# Side-chain choices for a minibinder against a DUF4325 domain protein

This site on the DUF4325 domain-containing protein from a Gemmatimonadales bacterium poses a mixed chemical problem. Its loops and helices place aromatic and aliphatic side chains right beside carboxylates, hydroxyls and backbone groups. A binder has to cover the nonpolar surface while compensating any polar group that it takes out of water.

Target sequence: MIQTIHMGHVLQEEIRTPYCDLVTRPTGAAVRHRIRAAMAEAKCRTALLDFSSIGLLDFSCADEVVAKLLRDPPPDWPDFVVLHGLNEAHREAIHHVLEHQALAILAVMRAGGCPAILGRVAPDARTAFDRVVALAPTTASAVAAALAWPLERTREVLDTLALHRLIREDAGLYSPPGAP

Starting minibinder, 93 residues: MSEEERYLHDLRMFVKNVEKLLIALRNENKVFIQEVLKKIREKGGSPSLEDELIQLMRDHAQFVADINQEIRNSIEAFRRIYRAYLEWRRRNG

Structure prediction before any mutation:
Amino acid sequence: MIQTIHMGHVLQEEIRTPYCDLVTRPTGAAVRHRIRAAMAEAKCRTALLDFSSIGLLDFSCADEVVAKLLRDPPPDWPDFVVLHGLNEAHREAIHHVLEHQALAILAVMRAGGCPAILGRVAPDARTAFDRVVALAPTTASAVAAALAWPLERTREVLDTLALHRLIREDAGLYSPPGAP
Amino acid sequence: MSEEERYLHDLRMFVKNVEKLLIALRNENKVFIQEVLKKIREKGGSPSLEDELIQLMRDHAQFVADINQEIRNSIEAFRRIYRAYLEWRRRNG
């Protein structure tokens, strides 16, 4: 059900080892092609892109690996794609690139903590997402009460987040993807 | 964040990107040297060693060229944002 793609392993298989930096467009493009192939082969419902062993990440690789993957998804795109193991520099670079292209993806930091949306979403959507993370598993009613929002508005925001695969909806319960 | 603060933030991000690329170049030079020495120690006397070393040198030269191109791209992005910032400032001054 869950495929973990370790970026450090991909670098060692596609690019000259033994360094762990994800920099330059040719490097990023090679990594993206391997991610696409791995997703097509595994056909899992959730893919985790694990950056735990990545050192430096430049803008070109953030664009080539993450932004272009979102813009040109493979035919067998998973239900959810989540970035894992990011350090703060990784987060900043990816967020910058995605925000300027109106793209969004879920991420979990290397230090742990709550999942977050990187890139661009409406302010309402970010607020609702953060509340879902805090309350999960939760209902639209509980989120509406917590935010003091009308229930219909809250449901619309949550359903849009689910449509864009940023939260999971199951029988009226909302949670971040990968939560128990 | 004010619009001015957004411009200044974006400019800082491209300066940081150039710094990352320079650090990556330093790291790759260290790795390249280590790989050359490793192959000599492991395969000294092998008939294939010369070709392997030449290929390592070519790969290293290509990586350096790629880093230089990325630095040029970041400088150009900085220039475009800076010009936009000056134009915004002129309109809002």

All structures and effects on binding described here are computed, with no measurement behind them. Each mutant makes one replacement in the working design, meaning the best binder so far, and is compared with it.

## 1. E28L

Binder E28, on helix 1, lies against the target's Y19. Replacing it with leucine is predicted to be strongly beneficial. L28 meets the same tyrosine, and the likely advantage is that a hydrocarbon can cover the ring without the cost of desolvating a charge. E28L enters the working design.

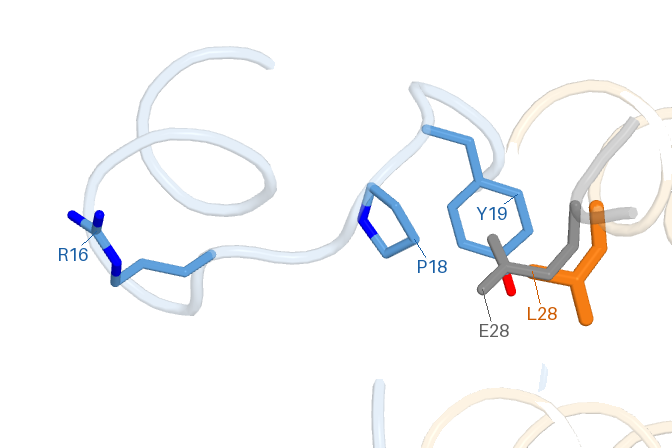
E28L near target R16, P18 and Y19, with the old side chain in gray, the new one in orange and target residues in blue. Throughout, dashed lines are the polar contacts of just the one model drawn; only those that persist from model to model count as bonds in the text.

## 2. K20T

On helix 1, binder K20 hydrogen-bonds to the backbone of target L57. Threonine here is predicted to be beneficial. T20 gives up that bond and rests against target L56, while binder V31, E35 and F63 gain contacts around target P18 and Y19. A short, branched residue may seat the helix better than a flexible lysine. K20T is carried forward too.

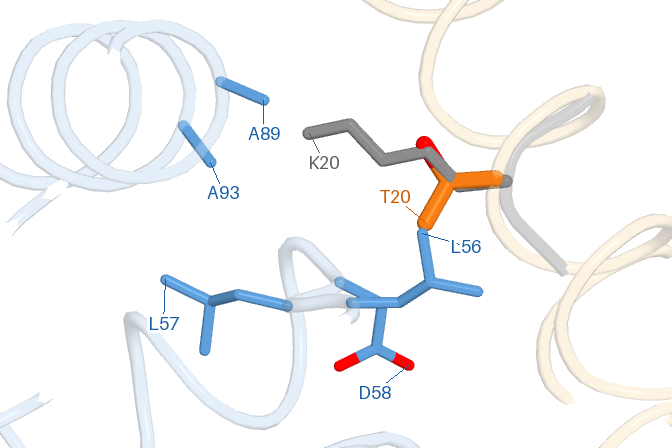
K20T with target L56, L57, D58, A89 and A93.

## 3. I67R

Binder I67, on helix 2, only grazes target T24. The arginine mutant is predicted to be deleterious and is set aside. R67 does hydrogen-bond to target Y19 and contact V23 and T24, but these gains may not repay the cost of confining a long, charged side chain.

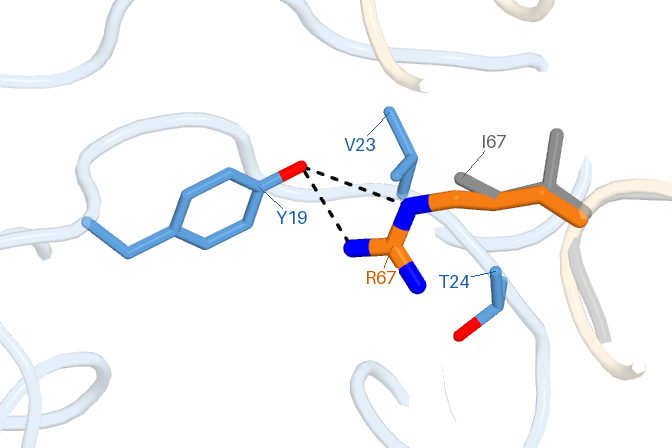
I67R beside target Y19, V23 and T24.

## 4. D66M

Next along the same face of helix 2, binder D66 touches target T24. Methionine in its place is predicted to be deleterious, so aspartate stays. M66 reaches target P26 as well as T24, but binder V31 loses target Y19 and binder E35 loses target P18. The longer side chain may shift the binder's fit against that loop.

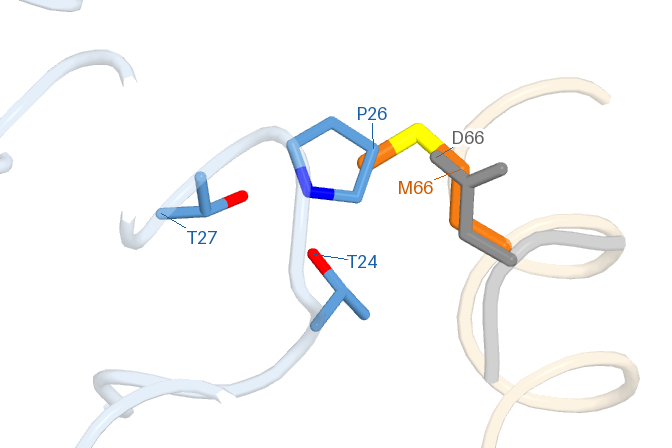
D66M with target T24, P26 and T27.

## 5. V31F

Binder V31, on helix 1, sits against target P18 and Y19. A change to phenylalanine is predicted to be neutral. F31 has the same partners, which suggests that valine already covers the useful surface. The working design keeps V31.

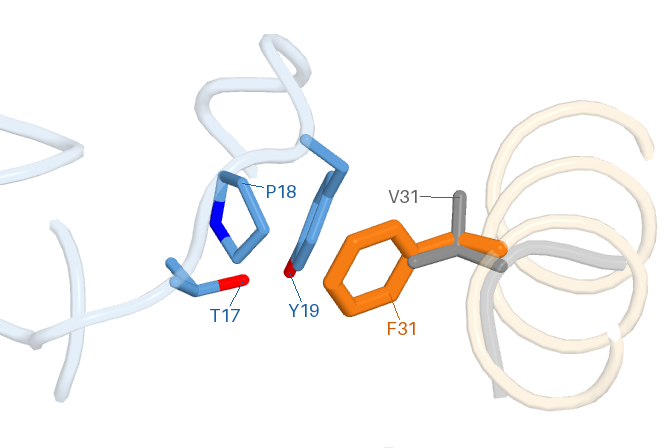
V31F next to target T17, P18 and Y19.

## 6. L21R

Binder L21 lies on helix 1 against target D58. For arginine, the prediction is strongly deleterious, and leucine is retained. The loss comes even though R21 forms a salt bridge with D58 and a hydrogen bond to target S60. Fitting a bulky, charged group here probably costs more than those bonds return, and binder F14 also loses contact with target F59.

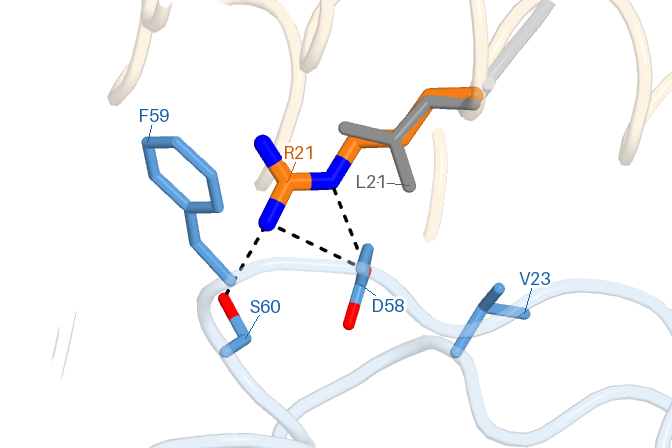
L21R among target V23, D58, F59 and S60.

## 7. N17F

Binder N17, on helix 1, touches target F59 and hydrogen-bonds to its backbone. Phenylalanine is predicted to be strongly deleterious and is not adopted. F17 contacts target F59, A93 and H96 but cannot make the hydrogen bond, and binder F14 comes away from F59. The site seems to need a small polar partner more than extra nonpolar surface.

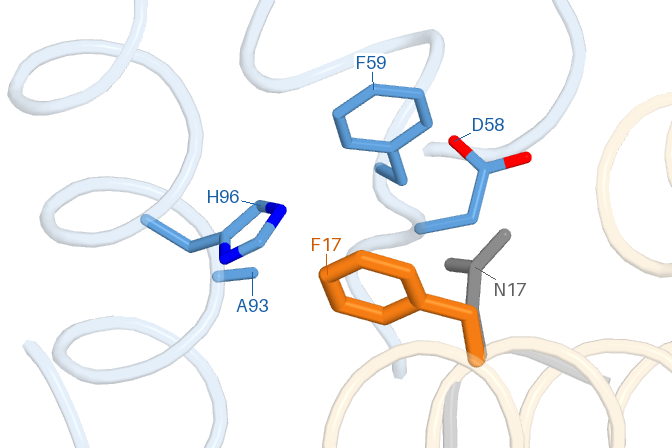
N17F with target D58, F59, A93 and H96.

## 8. K16R

From helix 1, binder K16 makes a salt bridge with target E92. Swapping in arginine is predicted to be neutral. The bridge persists, so the positive charge probably matters more than the group carrying it. Lysine remains.

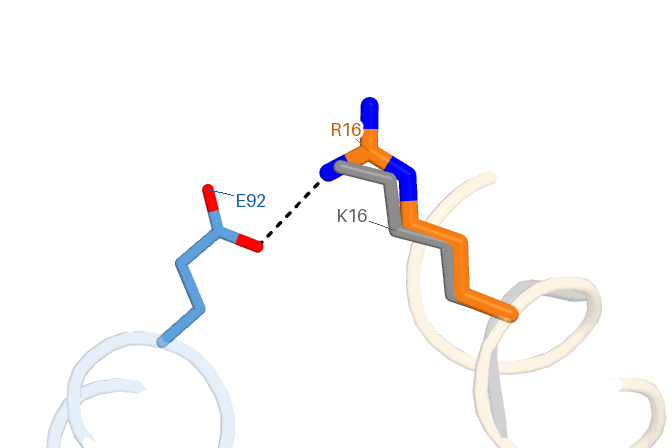
K16R opposite target E92.

## 9. L21M

This mutant returns to binder L21, the neighbor of target D58. Methionine is predicted to be deleterious, leaving the working design unchanged. M21 touches target V23 as well as D58, but binder E70 loses its hydrogen bond to the backbone of target R25. Taken with L21R, this suggests that compact leucine fits better than longer, more flexible side chains.

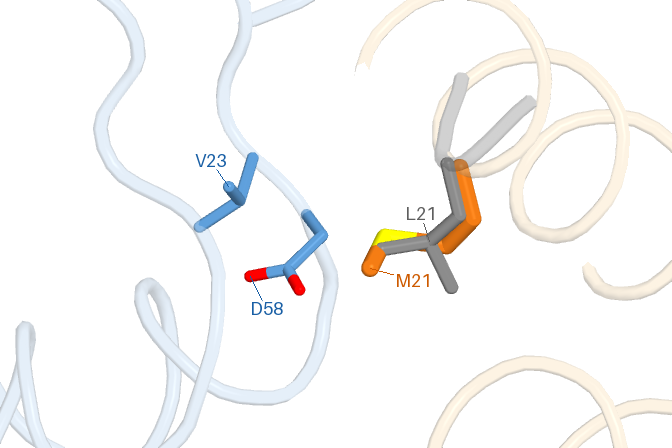
L21M beside target V23 and D58.

## 10. I23P

Binder I23, within helix 1, leans on target L56. The proline replacement is predicted to be deleterious and is dropped. P23 still touches L56, so the likelier problem is the backbone: proline lacks the amide hydrogen that a regular helix needs.

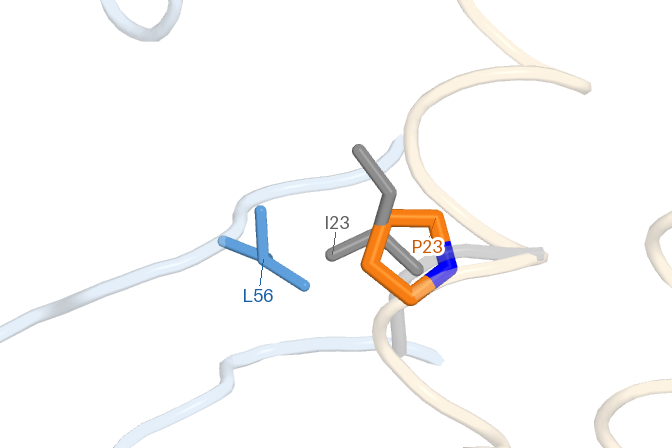
I23P next to target L56.

## 11. M13W

Binder M13, on helix 1, contacts target F59, E92 and H96. Tryptophan is predicted to be neutral here. W13 keeps those partners and adds target A93, so there appears to be room for a large ring but no net reward for it. Methionine stays.

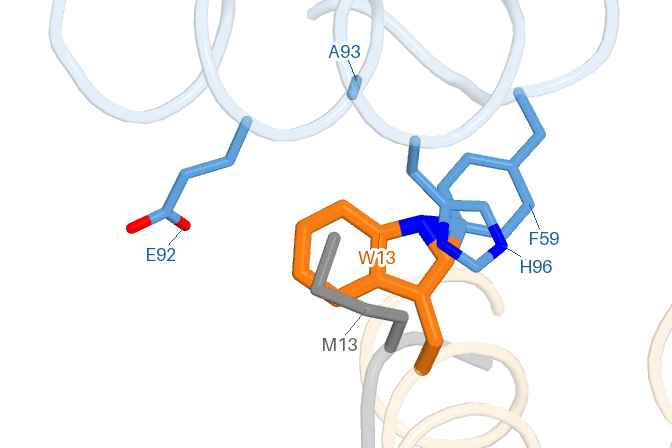
M13W with target F59, E92, A93 and H96.

## 12. D66S

Back on helix 2, binder D66 rests on target T24. Shortening it to serine is predicted to be neutral, and D66 is kept. S66 preserves the contact, so the charge looks dispensable. Given the methionine result, a small polar side chain may be what suits this spot.

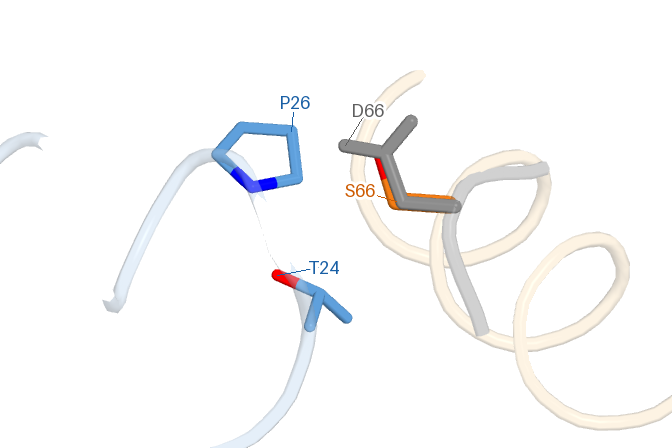
D66S near target T24 and P26.

## 13. M13Y

Here tyrosine replaces binder M13, which lies against target F59, E92 and H96. The mutant is predicted to be strongly deleterious and is discarded. Y13 holds on to F59 and H96 but loses E92, and binder F14 separates from target F59. Size alone is an unlikely cause, since tryptophan is tolerated. The ring's shape or a poorly placed hydroxyl may be responsible.

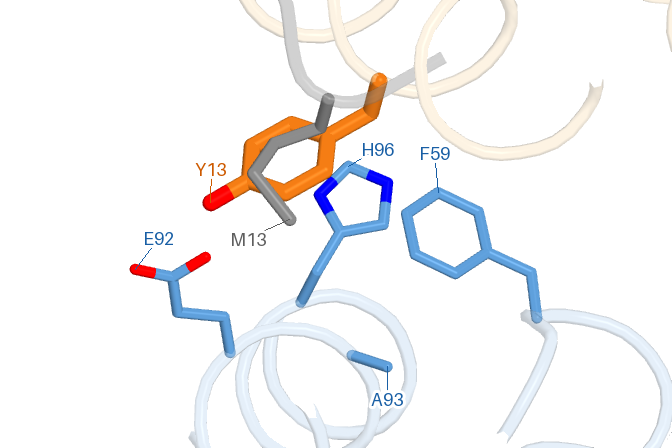
M13Y among target F59, E92, A93 and H96.

## 14. E70H

Binder E70, on helix 2, touches target T24 and hydrogen-bonds to target S60 and the R25 backbone, close to the like charge of target D58. Histidine is predicted to be strongly deleterious, so glutamate remains. H70 removes the repulsion and keeps the backbone bond, touching T24, R25 and S60 without bonding to S60. That bond also disappears in the neutral V31F mutant, so the contacts do not explain the large penalty. A carboxylate may simply be the better partner for this stretch of backbone.

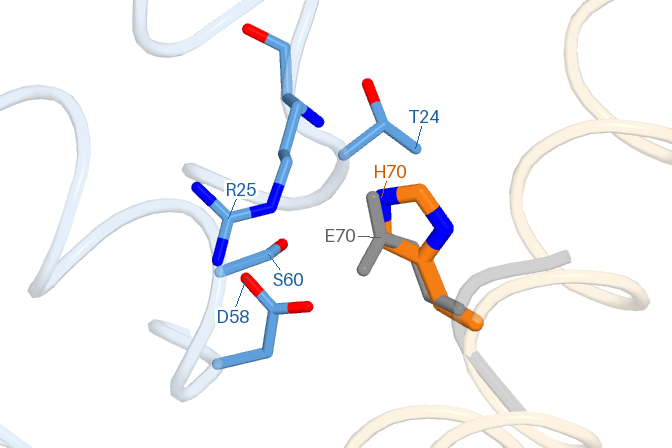
E70H with target T24, R25, D58 and S60.

## 15. N17E

Glutamate now takes the place of binder N17, the hydrogen-bond partner of the target's F59 backbone. The predicted effect is strongly deleterious, and asparagine is retained. E17 still makes the backbone bond, but it brings a negative charge up against target D58. Together with N17F, this points to a need for a side chain that is polar yet uncharged.

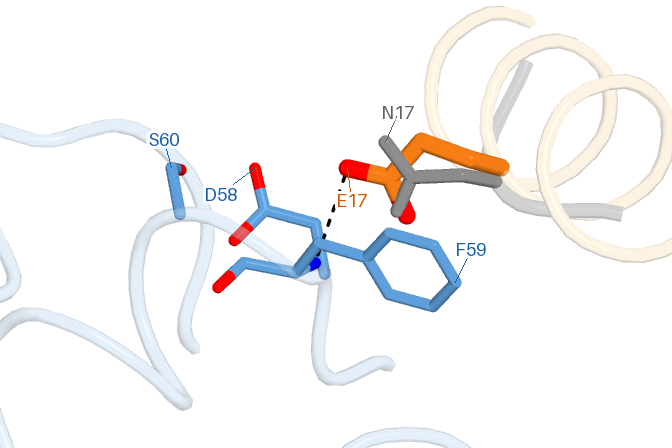
N17E beside target D58, F59 and S60.

## 16. N27V

Binder N27, on helix 1, hydrogen-bonds to target D21. Valine is predicted to be deleterious and is not carried forward. V27 only brushes D21, probably leaving the carboxylate without a useful partner at this position.

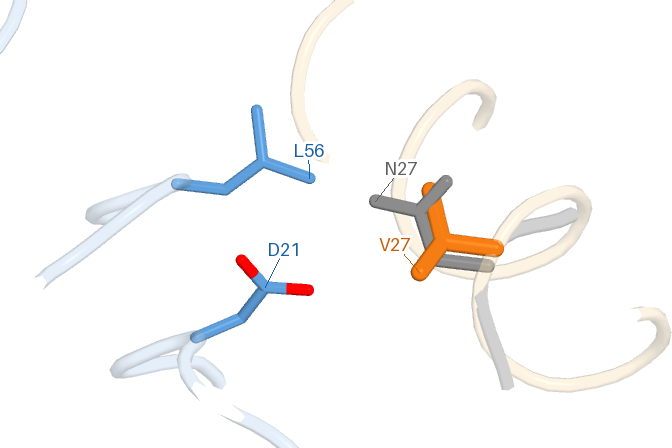
N27V with target D21 and L56.

## 17. F14R

Binder F14, on helix 1, lies against target F59. Replacement by arginine is predicted to be beneficial. R14 maintains that contact. Further along, binder L21 gains target V23, and binder A24 gains a contact with target D21 and a backbone hydrogen bond to target Y19, while binder E70 loses its bond to target S60. The same gains occur in the neutral M13W mutant, so they are not a full explanation. Arginine may cover F59 while leaving its charge solvated near a fairly acidic site. F14R joins the working design.

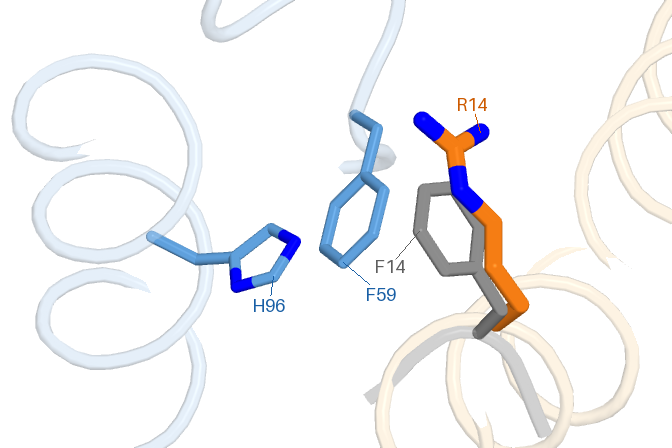
F14R near target F59 and H96.

## The overall best design

The top-ranked variant combines E28L, K20T and F14R, a set predicted to be strongly beneficial relative to the start. Its interface is modelled with confidence.

Final sequence: MSEEERYLHDLRMRVKNVETLLIALRNLNKVFIQEVLKKIREKGGSPSLEDELIQLMRDHAQFVADINQEIRNSIEAFRRIYRAYLEWRRRNG

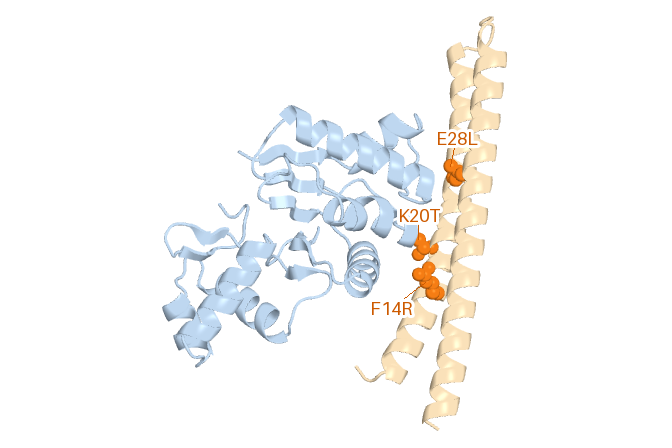
The whole final complex, with the target in pale blue, the binder in pale orange and the side chains changed by F14R, K20T and E28L as orange spheres.

## What this target wants from a binder

Helix 1 carries most of the modelled interface. For packing, the predictions favor leucine at binder position 28 against target Y19, leucine at 21 against target V23 and D58, and threonine at 20 with isoleucine at 23 against target L56. Valine is enough at 31. Around target F59, they favor arginine over phenylalanine at binder position 14 and accept methionine or tryptophan at 13.

The favored polar contacts are asparagine at binder position 17 for the target's F59 backbone, asparagine at 27 for target D21, and, on helix 2, glutamate at 70 for the target's R25 backbone. Lysine and arginine at 16 serve about equally opposite target E92, as do aspartate and serine at 66 beside target T24.

On the binder, the predictions argue against glutamate at 28, phenylalanine or glutamate at 17, longer side chains at 21, tyrosine at 13, proline at 23, valine at 27, methionine at 66, arginine at 67 and histidine at 70. Several of these add contacts and still rank lower, so weigh any new interaction against the charge it may bury and the packing it may disturb.